Nanobody replacements against Enhancer of rudimentary homolog

Target, Enhancer of rudimentary homolog (Magnoliopsida): MANNKHTIILMQPTPNRMTRTFMDYGSIGQAMEALCAMYEKKLRDVNPTVQNLTYDISDLFNFIDGLADLSALVYDYTIQAYLPCDRQWIKTKLHRHIRCLARDHGRLY

Starting nanobody, numbered sequentially along its chain: QVQLVETGGGLVQAGGSLRLSCAASGNIFSIDLMGWFRQAPGKQRELVAAILRVGNTKYADSVKGRFTISRDNTKGSVYLQMNSLKPEDTAVYYCAALTGWSSSDQPLYWGRGTQVTVSS

Predicted complex (target, then binder):
């Protein structure tokens, strides 16, 4: 079953409310990939000479926990409404997302 | 609580223009973001444009250069000027408002929507 639920990520990177931003995606999976990509870009910016960046899930979770606020709004077609989802929900979906990617790519692990 | 009412939808020929309005009532000073989303038959709802309390605007790539979002801070109203309309813009357009960014404080409010139909 395709998990194509419109997903809005609400983010406040610092305690300053002026840093609030949002992004929207066509699925939960796309939103999780975008959060991973955001962290990976930060790693590349800090480590510009490293060719093979790697990180543990705990490193990603530390990045997520460092955001002043993070939440999601996920469309549920059965009730025709957006459900609010908290930071812990996002971390759970990120963990599952990374495990699925590692399983798909790491069938050779 | 916030209530949102959209107006300004209708039928227009391709290349034409429409201006959508959304009036907020209730606790309008608690609103951090106002914006427009749209949903065409058989498609997912998607962001069209939004304006944040800090003044930043965001647009979907498909509407950049054609649509302009603005707001009236004294009325709690948001507007969407839609120029150079295409048949692909046909959808129900929903006004949206967010009153917070924390998961515990972020009720999302929606209007009932206004139909925009662009004929070829």
């Amino acid at each position: 079953m395709a998990n194509n639920k419109h997903t809005i990520i609400l983010m406040q990177p610092t305690p300053n409310r002026m840093t609030r931003t949002f992004m929207d995606y066509g699925s939960i999976g796309q939103a999780m990939e975008a959060l991973c990509a955001m962290y990976e870009k930060k790693l590349r910016d800090v480590n510009p000479t490293v060719q093979n960046l790697t990180y543990d899930i705990s490193d990603l979770f530390n990045f997520i926990d460092g955001l002043a606020d993070l939440s999601a709004l996920v469309y549920d077609y059965t009730i025709q409404a957006y459900l609010p989802c908290d930071r812990q929900w996002i971390k759970t979906k990120l963990h599952r997302h990374i495990r699925c990617l590692a399983r798909d790519h790491g069938r050779l692990y | 609580q916030v209530q949102l009412v959209e107006t300004g939808g209708g039928l227009v020929q391709a290349g034409g223009s429409l201006r959508l309005s959304c009036a907020a009532s209730g606790n309008i000073f608690s609103i951090d973001l106002m914006g427009w989303f749209r949903q065409a038959p058989g498609k997912q709802r998607e962001l069209v444009a939004a304006i944040l309390r800090v003044g930043n605007t965001k647009y979907a790539d498909s509407v950049k250069g054609r649509f302009t979002i603005s707001r009236d801070n004294t009325k709690g109203s948001v507007y969407l000027q839609m120029n150079s309309l295409k048949p692909e813009d046909t959808a129900v357009y929903y006004c949206a408002a967010l009153t917070g960014w924390s998961s515990s404080d972020q009720p999302l409010y929606w209007g009932r929507g206004t139909q925009v139909t662009v004929s070829s």

All structures described here, and every gain, loss or neutral effect, were computed rather than measured.

1. The first candidate changed binder leucine 33 to proline in CDR1, and the predicted effect was strongly negative. Leu33 had rested against target Phe22, whereas the variant had no reliable binding arrangement. Proline has a shorter reach and restricts the backbone, so it may have both lost the contact and distorted the loop.

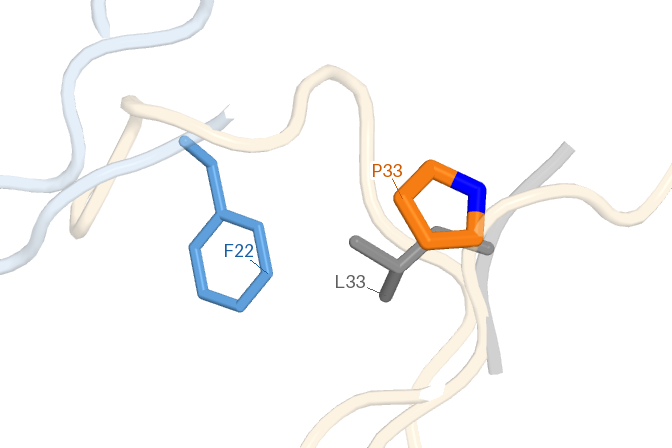
Leucine 33 to proline, overlaid on the earlier complex near target Phe22, with the old side chain gray, the new one orange and target residues blue. Each close-up shows one of several predicted models, with close polar atoms joined by dashes; only those that persist from model to model count as bonds in the text.

2. Changing leucine 52 to aspartate in CDR2 was predicted to be very harmful. Leu52 had only grazed target Arg20 and Phe22, yet the variant could not be placed with confidence. Such light contacts hardly explained the loss, though burying a charge beside the aromatic ring may have been costly.

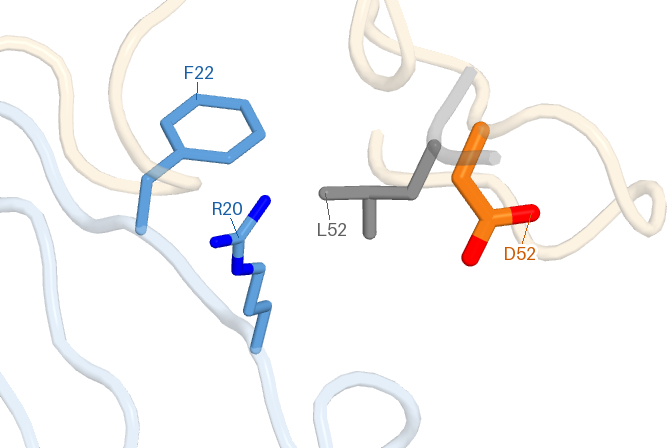
Leucine 52 to aspartate, overlaid on the earlier complex near target Arg20 and Phe22.

3. The CDR3 replacement tryptophan 101 to glutamate was predicted to be damaging. Trp101 had lain against target Leu10, Met11, Arg20 and Thr21, hydrogen-bonding to the Met11 backbone and, through its own backbone, to Ser71. No dependable complex emerged with glutamate, which probably could not cover the surface that the broad indole ring had occupied.

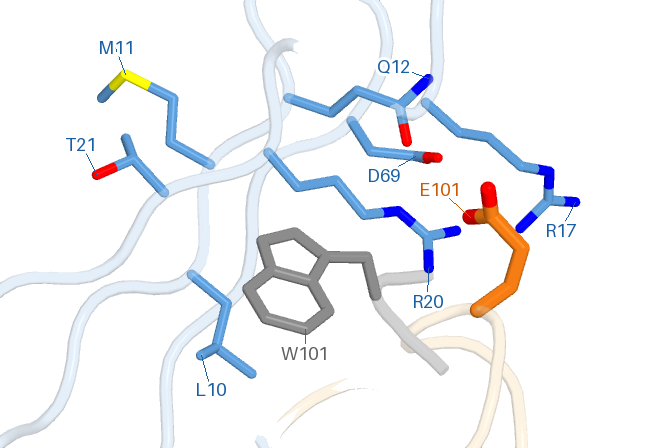
Tryptophan 101 to glutamate, overlaid on the earlier complex near target residues including Leu10, Met11, Arg20 and Thr21.

4. For leucine 98 to glutamine in CDR3, the predicted effect was sharply negative. Leu98 had touched target Leu10, and the variant's position on the target was uncertain. A polar amide was presumably a poor partner for that hydrocarbon side chain.

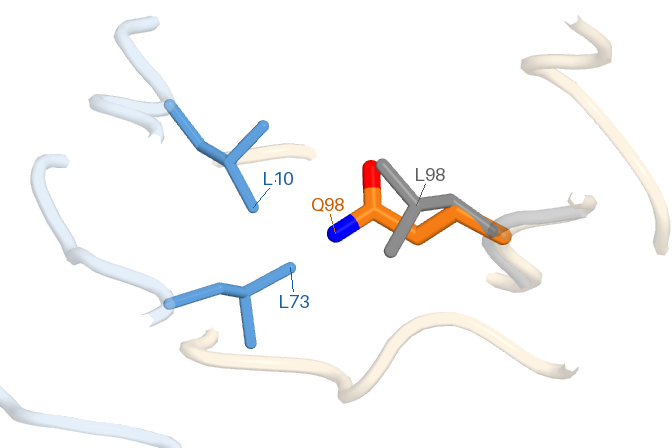
Leucine 98 to glutamine, overlaid on the earlier complex near target Leu10 and Leu73.

5. Two CDR3 replacements, serine 103 to histidine and leucine 108 to arginine, were together predicted to be highly damaging. Ser103 had contacted target Asp86 and Leu108 target Leu73, but the new contacts could not be modelled reliably. Extra bulk at 103 or a charge against a nonpolar surface at 108 could have been responsible.

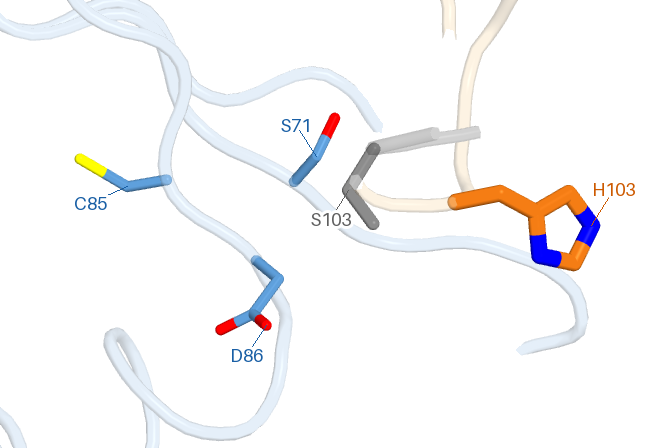
Serine 103 to histidine, with target Ser71, Cys85 and Asp86.

6. This candidate combined lysine 58 to isoleucine in CDR2 with tryptophan 101 to serine in CDR3, and was predicted to be harmful. Lys58 had leaned on target Phe22 and hydrogen-bonded to its backbone, while Trp101 had covered the target patch around Met11. No convincing arrangement remained. Losing the indole was a plausible cause, given candidate 3, but the two replacements were not separated.

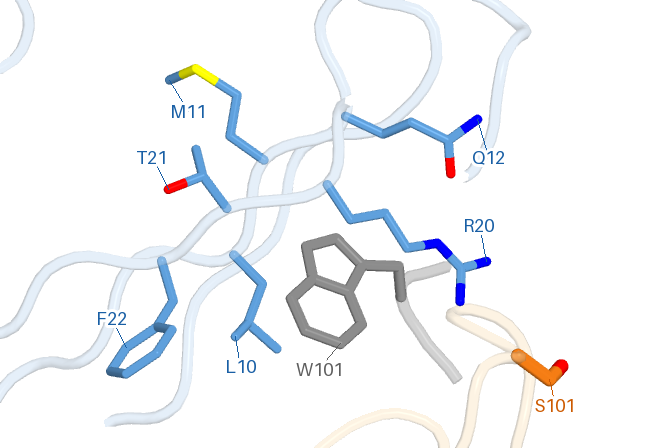
Tryptophan 101 to serine, overlaid on the earlier complex near target residues including Leu10, Met11, Arg20 and Phe22.

7. A negative predicted effect followed the change of aspartate 32 to tyrosine in CDR1. Asp32 had formed a salt bridge with target Arg20. Neutral tyrosine cannot supply that charge pairing, which may be why the variant lacked a well-defined placement.

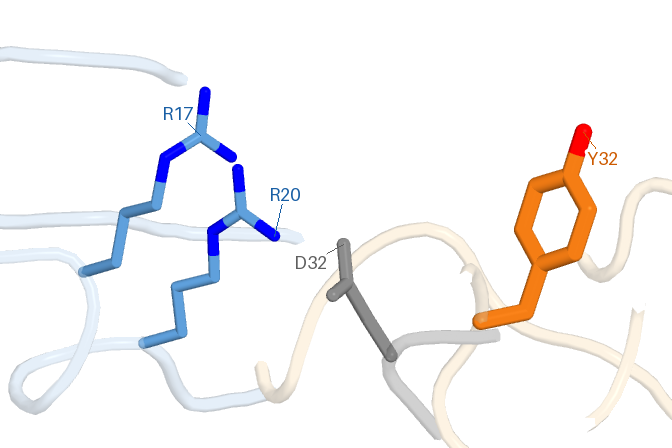
Aspartate 32 to tyrosine, overlaid on the earlier complex near target Arg17 and Arg20.

8. Glutamine 106 to threonine in CDR3 was predicted to be tolerated, with no advantage over the current lead, and was not kept. Gln106 had hydrogen-bonded to target Ser71, while the shorter threonine made no lasting contact. That bond therefore appeared dispensable.

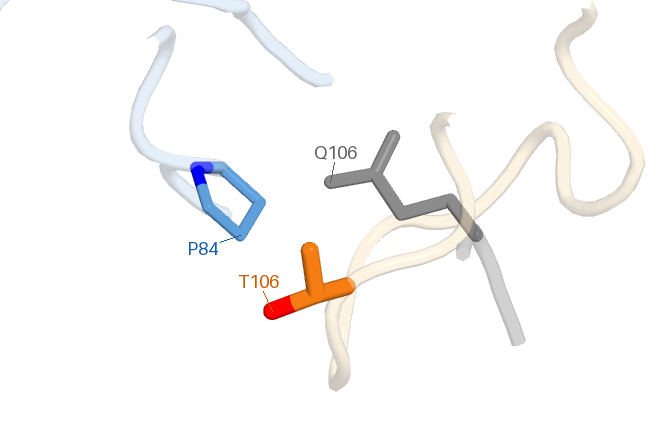
Glutamine 106 to threonine near target Pro84, with the earlier binder overlaid on the new complex.

9. Changing leucine 98 to isoleucine in CDR3 was predicted to be harmless but no better, so the starting design remained the current lead. Ile98 kept the contact with target Leu10. Elsewhere, binder Trp101 reached target Asp69 and binder Pro107 met target Pro84. Set beside the glutamine result, this suggested that nonpolar character mattered more at 98 than exact branching.

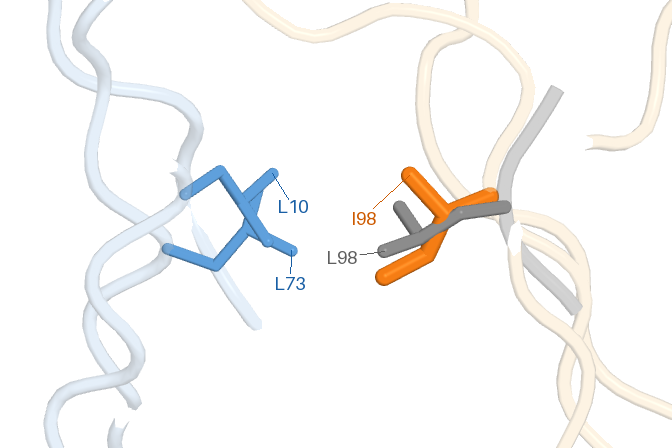
Leucine 98 to isoleucine, with target Leu10 and Leu73.

10. Pairing aspartate 32 to tyrosine in CDR1 with leucine 52 to tryptophan in CDR2 had a strongly negative predicted effect. The acid that paired with target Arg20 was gone, a large ring replaced the leucine that had brushed target Arg20 and Phe22, and no trustworthy complex resulted. The loss exceeded that for Tyr32 alone, suggesting an added penalty from Trp52, perhaps through crowding.

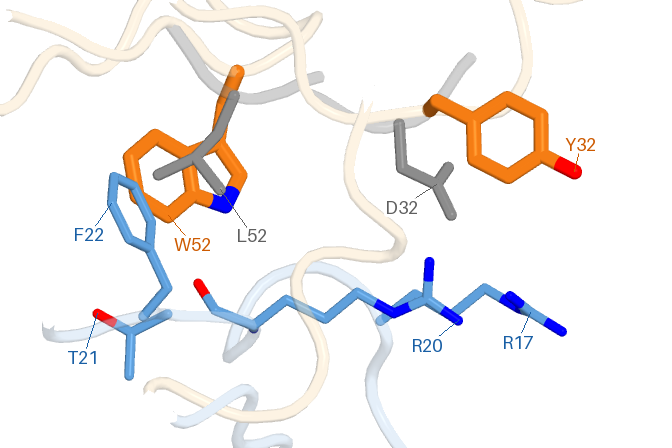
Leucine 52 to tryptophan and aspartate 32 to tyrosine, overlaid on the earlier complex near target Arg17, Arg20, Thr21 and Phe22.

11. Leucine 108 to tyrosine in CDR3 was predicted to be severely damaging. Leu108 had sat against target Leu73, and with tyrosine the binding geometry was unresolved. The longer, rigid ring and its hydroxyl may have fitted poorly into a space suited to an aliphatic side chain.

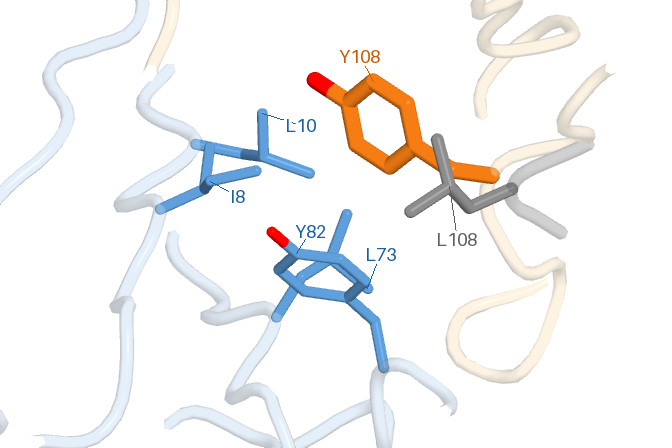
Leucine 108 to tyrosine, overlaid on the earlier complex near target Ile8, Leu10, Leu73 and Tyr82.

12. With proline 107 to asparagine in CDR3, the predicted effect was positive, and this candidate became the current lead. Neither residue touched the target consistently, so direct contacts did not explain the gain. Releasing proline's backbone constraint may have let the loop settle more favorably.

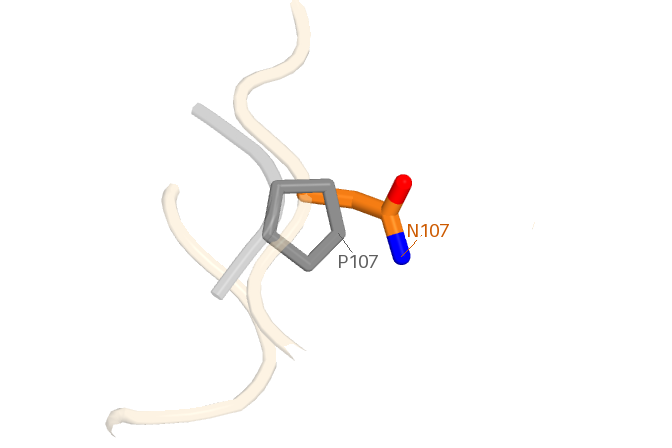
Proline 107 to asparagine, with no target residue near enough to be drawn.

13. On the Asn107 lead, leucine 33 to phenylalanine in CDR1 had a neutral predicted effect and was not adopted. Phe33 met target Phe22, as leucine had. Binder Leu52 gained contact with target Arg20, while the backbone of binder Trp101 lost its hydrogen bond to target Ser71. The site seemed to accept either hydrophobic side chain.

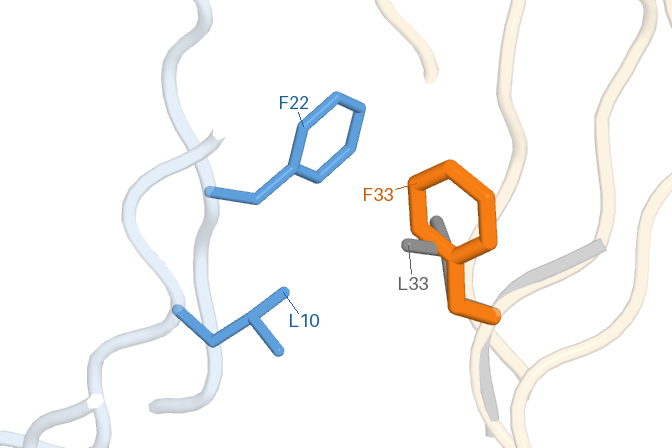
Leucine 33 to phenylalanine, with target Leu10 and Phe22.

14. The CDR3 replacement leucine 108 to isoleucine was predicted to be tolerated, leaving the current lead unchanged. In that lead Leu108 lay against target Tyr82, whereas Ile108 had no persistent partner. The earlier damage from tyrosine thus more likely reflected a poor fit than the loss of a leucine contact.

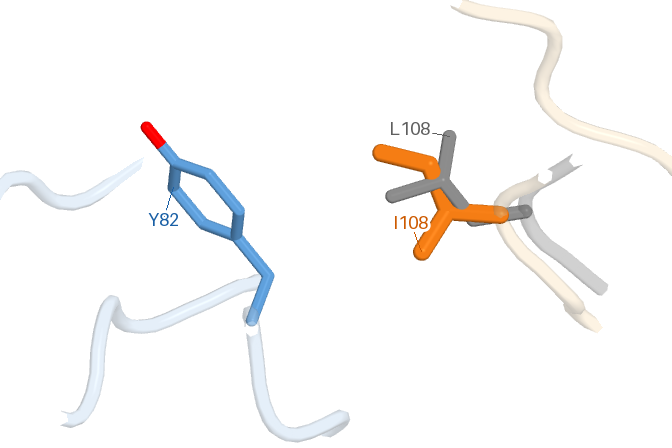
Leucine 108 to isoleucine, with target Tyr82.

15. Together, leucine 33 to phenylalanine in CDR1 and lysine 58 to leucine in CDR2 were predicted to be advantageous, and both joined Asn107 in the current lead. Each position kept its contact with target Phe22, while Phe33 extended to target Ile8 and Leu58 to target Met23 and Asp24. Binder Leu52 met target Arg20, and binder Asn56 hydrogen-bonded to that residue's backbone. In exchange, binder Leu98 left target Leu10, and binder Trp101 lost its hydrogen bonds to target Met11 and Ser71. Since Phe33 alone had been neutral, the gain appeared to require Leu58, possibly through broader nonpolar contact. Whether Leu58 also needed Phe33 was not tested.

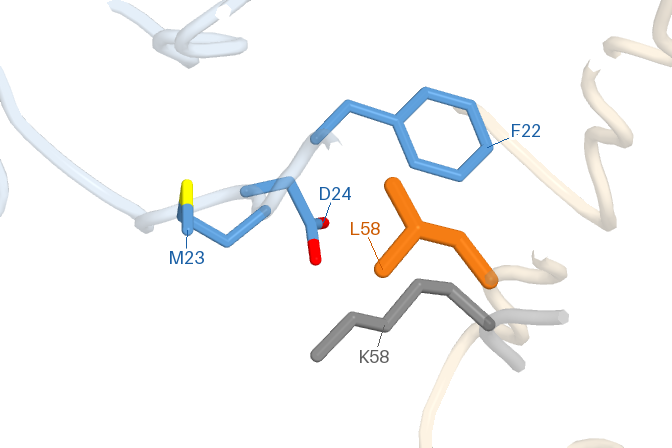
Lysine 58 to leucine, with target Phe22, Met23 and Asp24.

16. Valine 54 to proline in CDR2 was predicted to be helpful and was carried forward. Both residues touched Met18, in a target helix, and the contact changes lay in the binder's framework. Phe37 gained target His6 and Phe22 while leaving Tyr82, Gln44 gained a hydrogen bond to the target Asn4 backbone while leaving Tyr77, and Leu47 lost target His6. Proline may have stiffened CDR2 and subtly reseated the binder.

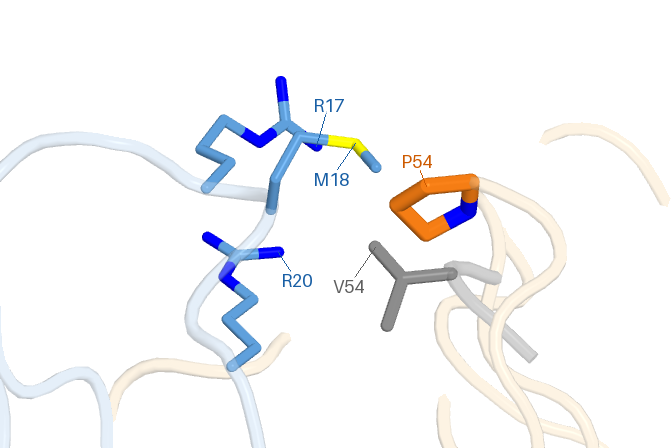
Valine 54 to proline, with target Arg17, Met18 and Arg20.

Candidate 16 was the best design overall, carrying Phe33, Pro54, Leu58 and Asn107. Their combined predicted effect relative to the start was strongly positive, and the interface was modelled with confidence.

Final nanobody: QVQLVETGGGLVQAGGSLRLSCAASGNIFSIDFMGWFRQAPGKQRELVAAILRPGNTLYADSVKGRFTISRDNTKGSVYLQMNSLKPEDTAVYYCAALTGWSSSDQNLYWGRGTQVTVSS

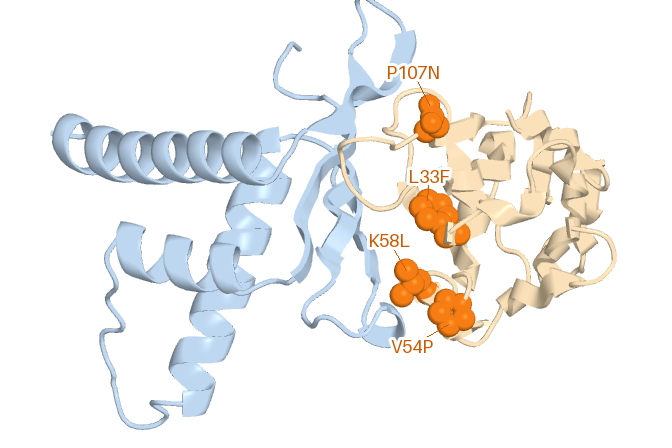
The whole final complex, with the target pale blue, the binder pale orange and side chains that differ from the start as orange spheres.

The predictions favored a hydrophobic surround for Phe22, on a target strand, supplied by binder Phe33, Phe37, Leu47, Ala50, Leu58 and Trp101. They also favored keeping the large aromatic Trp101 across target Leu10, Met11, Arg20 and Thr21, and the acidic Asp32 opposite target Arg20. The binder's framework extended the interface, with Gln44, Arg45 and Leu47 hydrogen-bonding to the target and Trp110 resting on target Tyr82.

Medium-sized aliphatic side chains were preferred at binder positions 52, 98 and 108: leucine at 52, and leucine or isoleucine at the other two. Proline depended on location, being favored at 54, bettered by asparagine at 107 and strongly disfavored at 33. The hydrogen bonds to target Ser71 each seemed expendable. The predictions argued against aspartate at 52, glutamine at 98, glutamate at 101, tyrosine at 32 or 108, and probably a bulky ring at 52.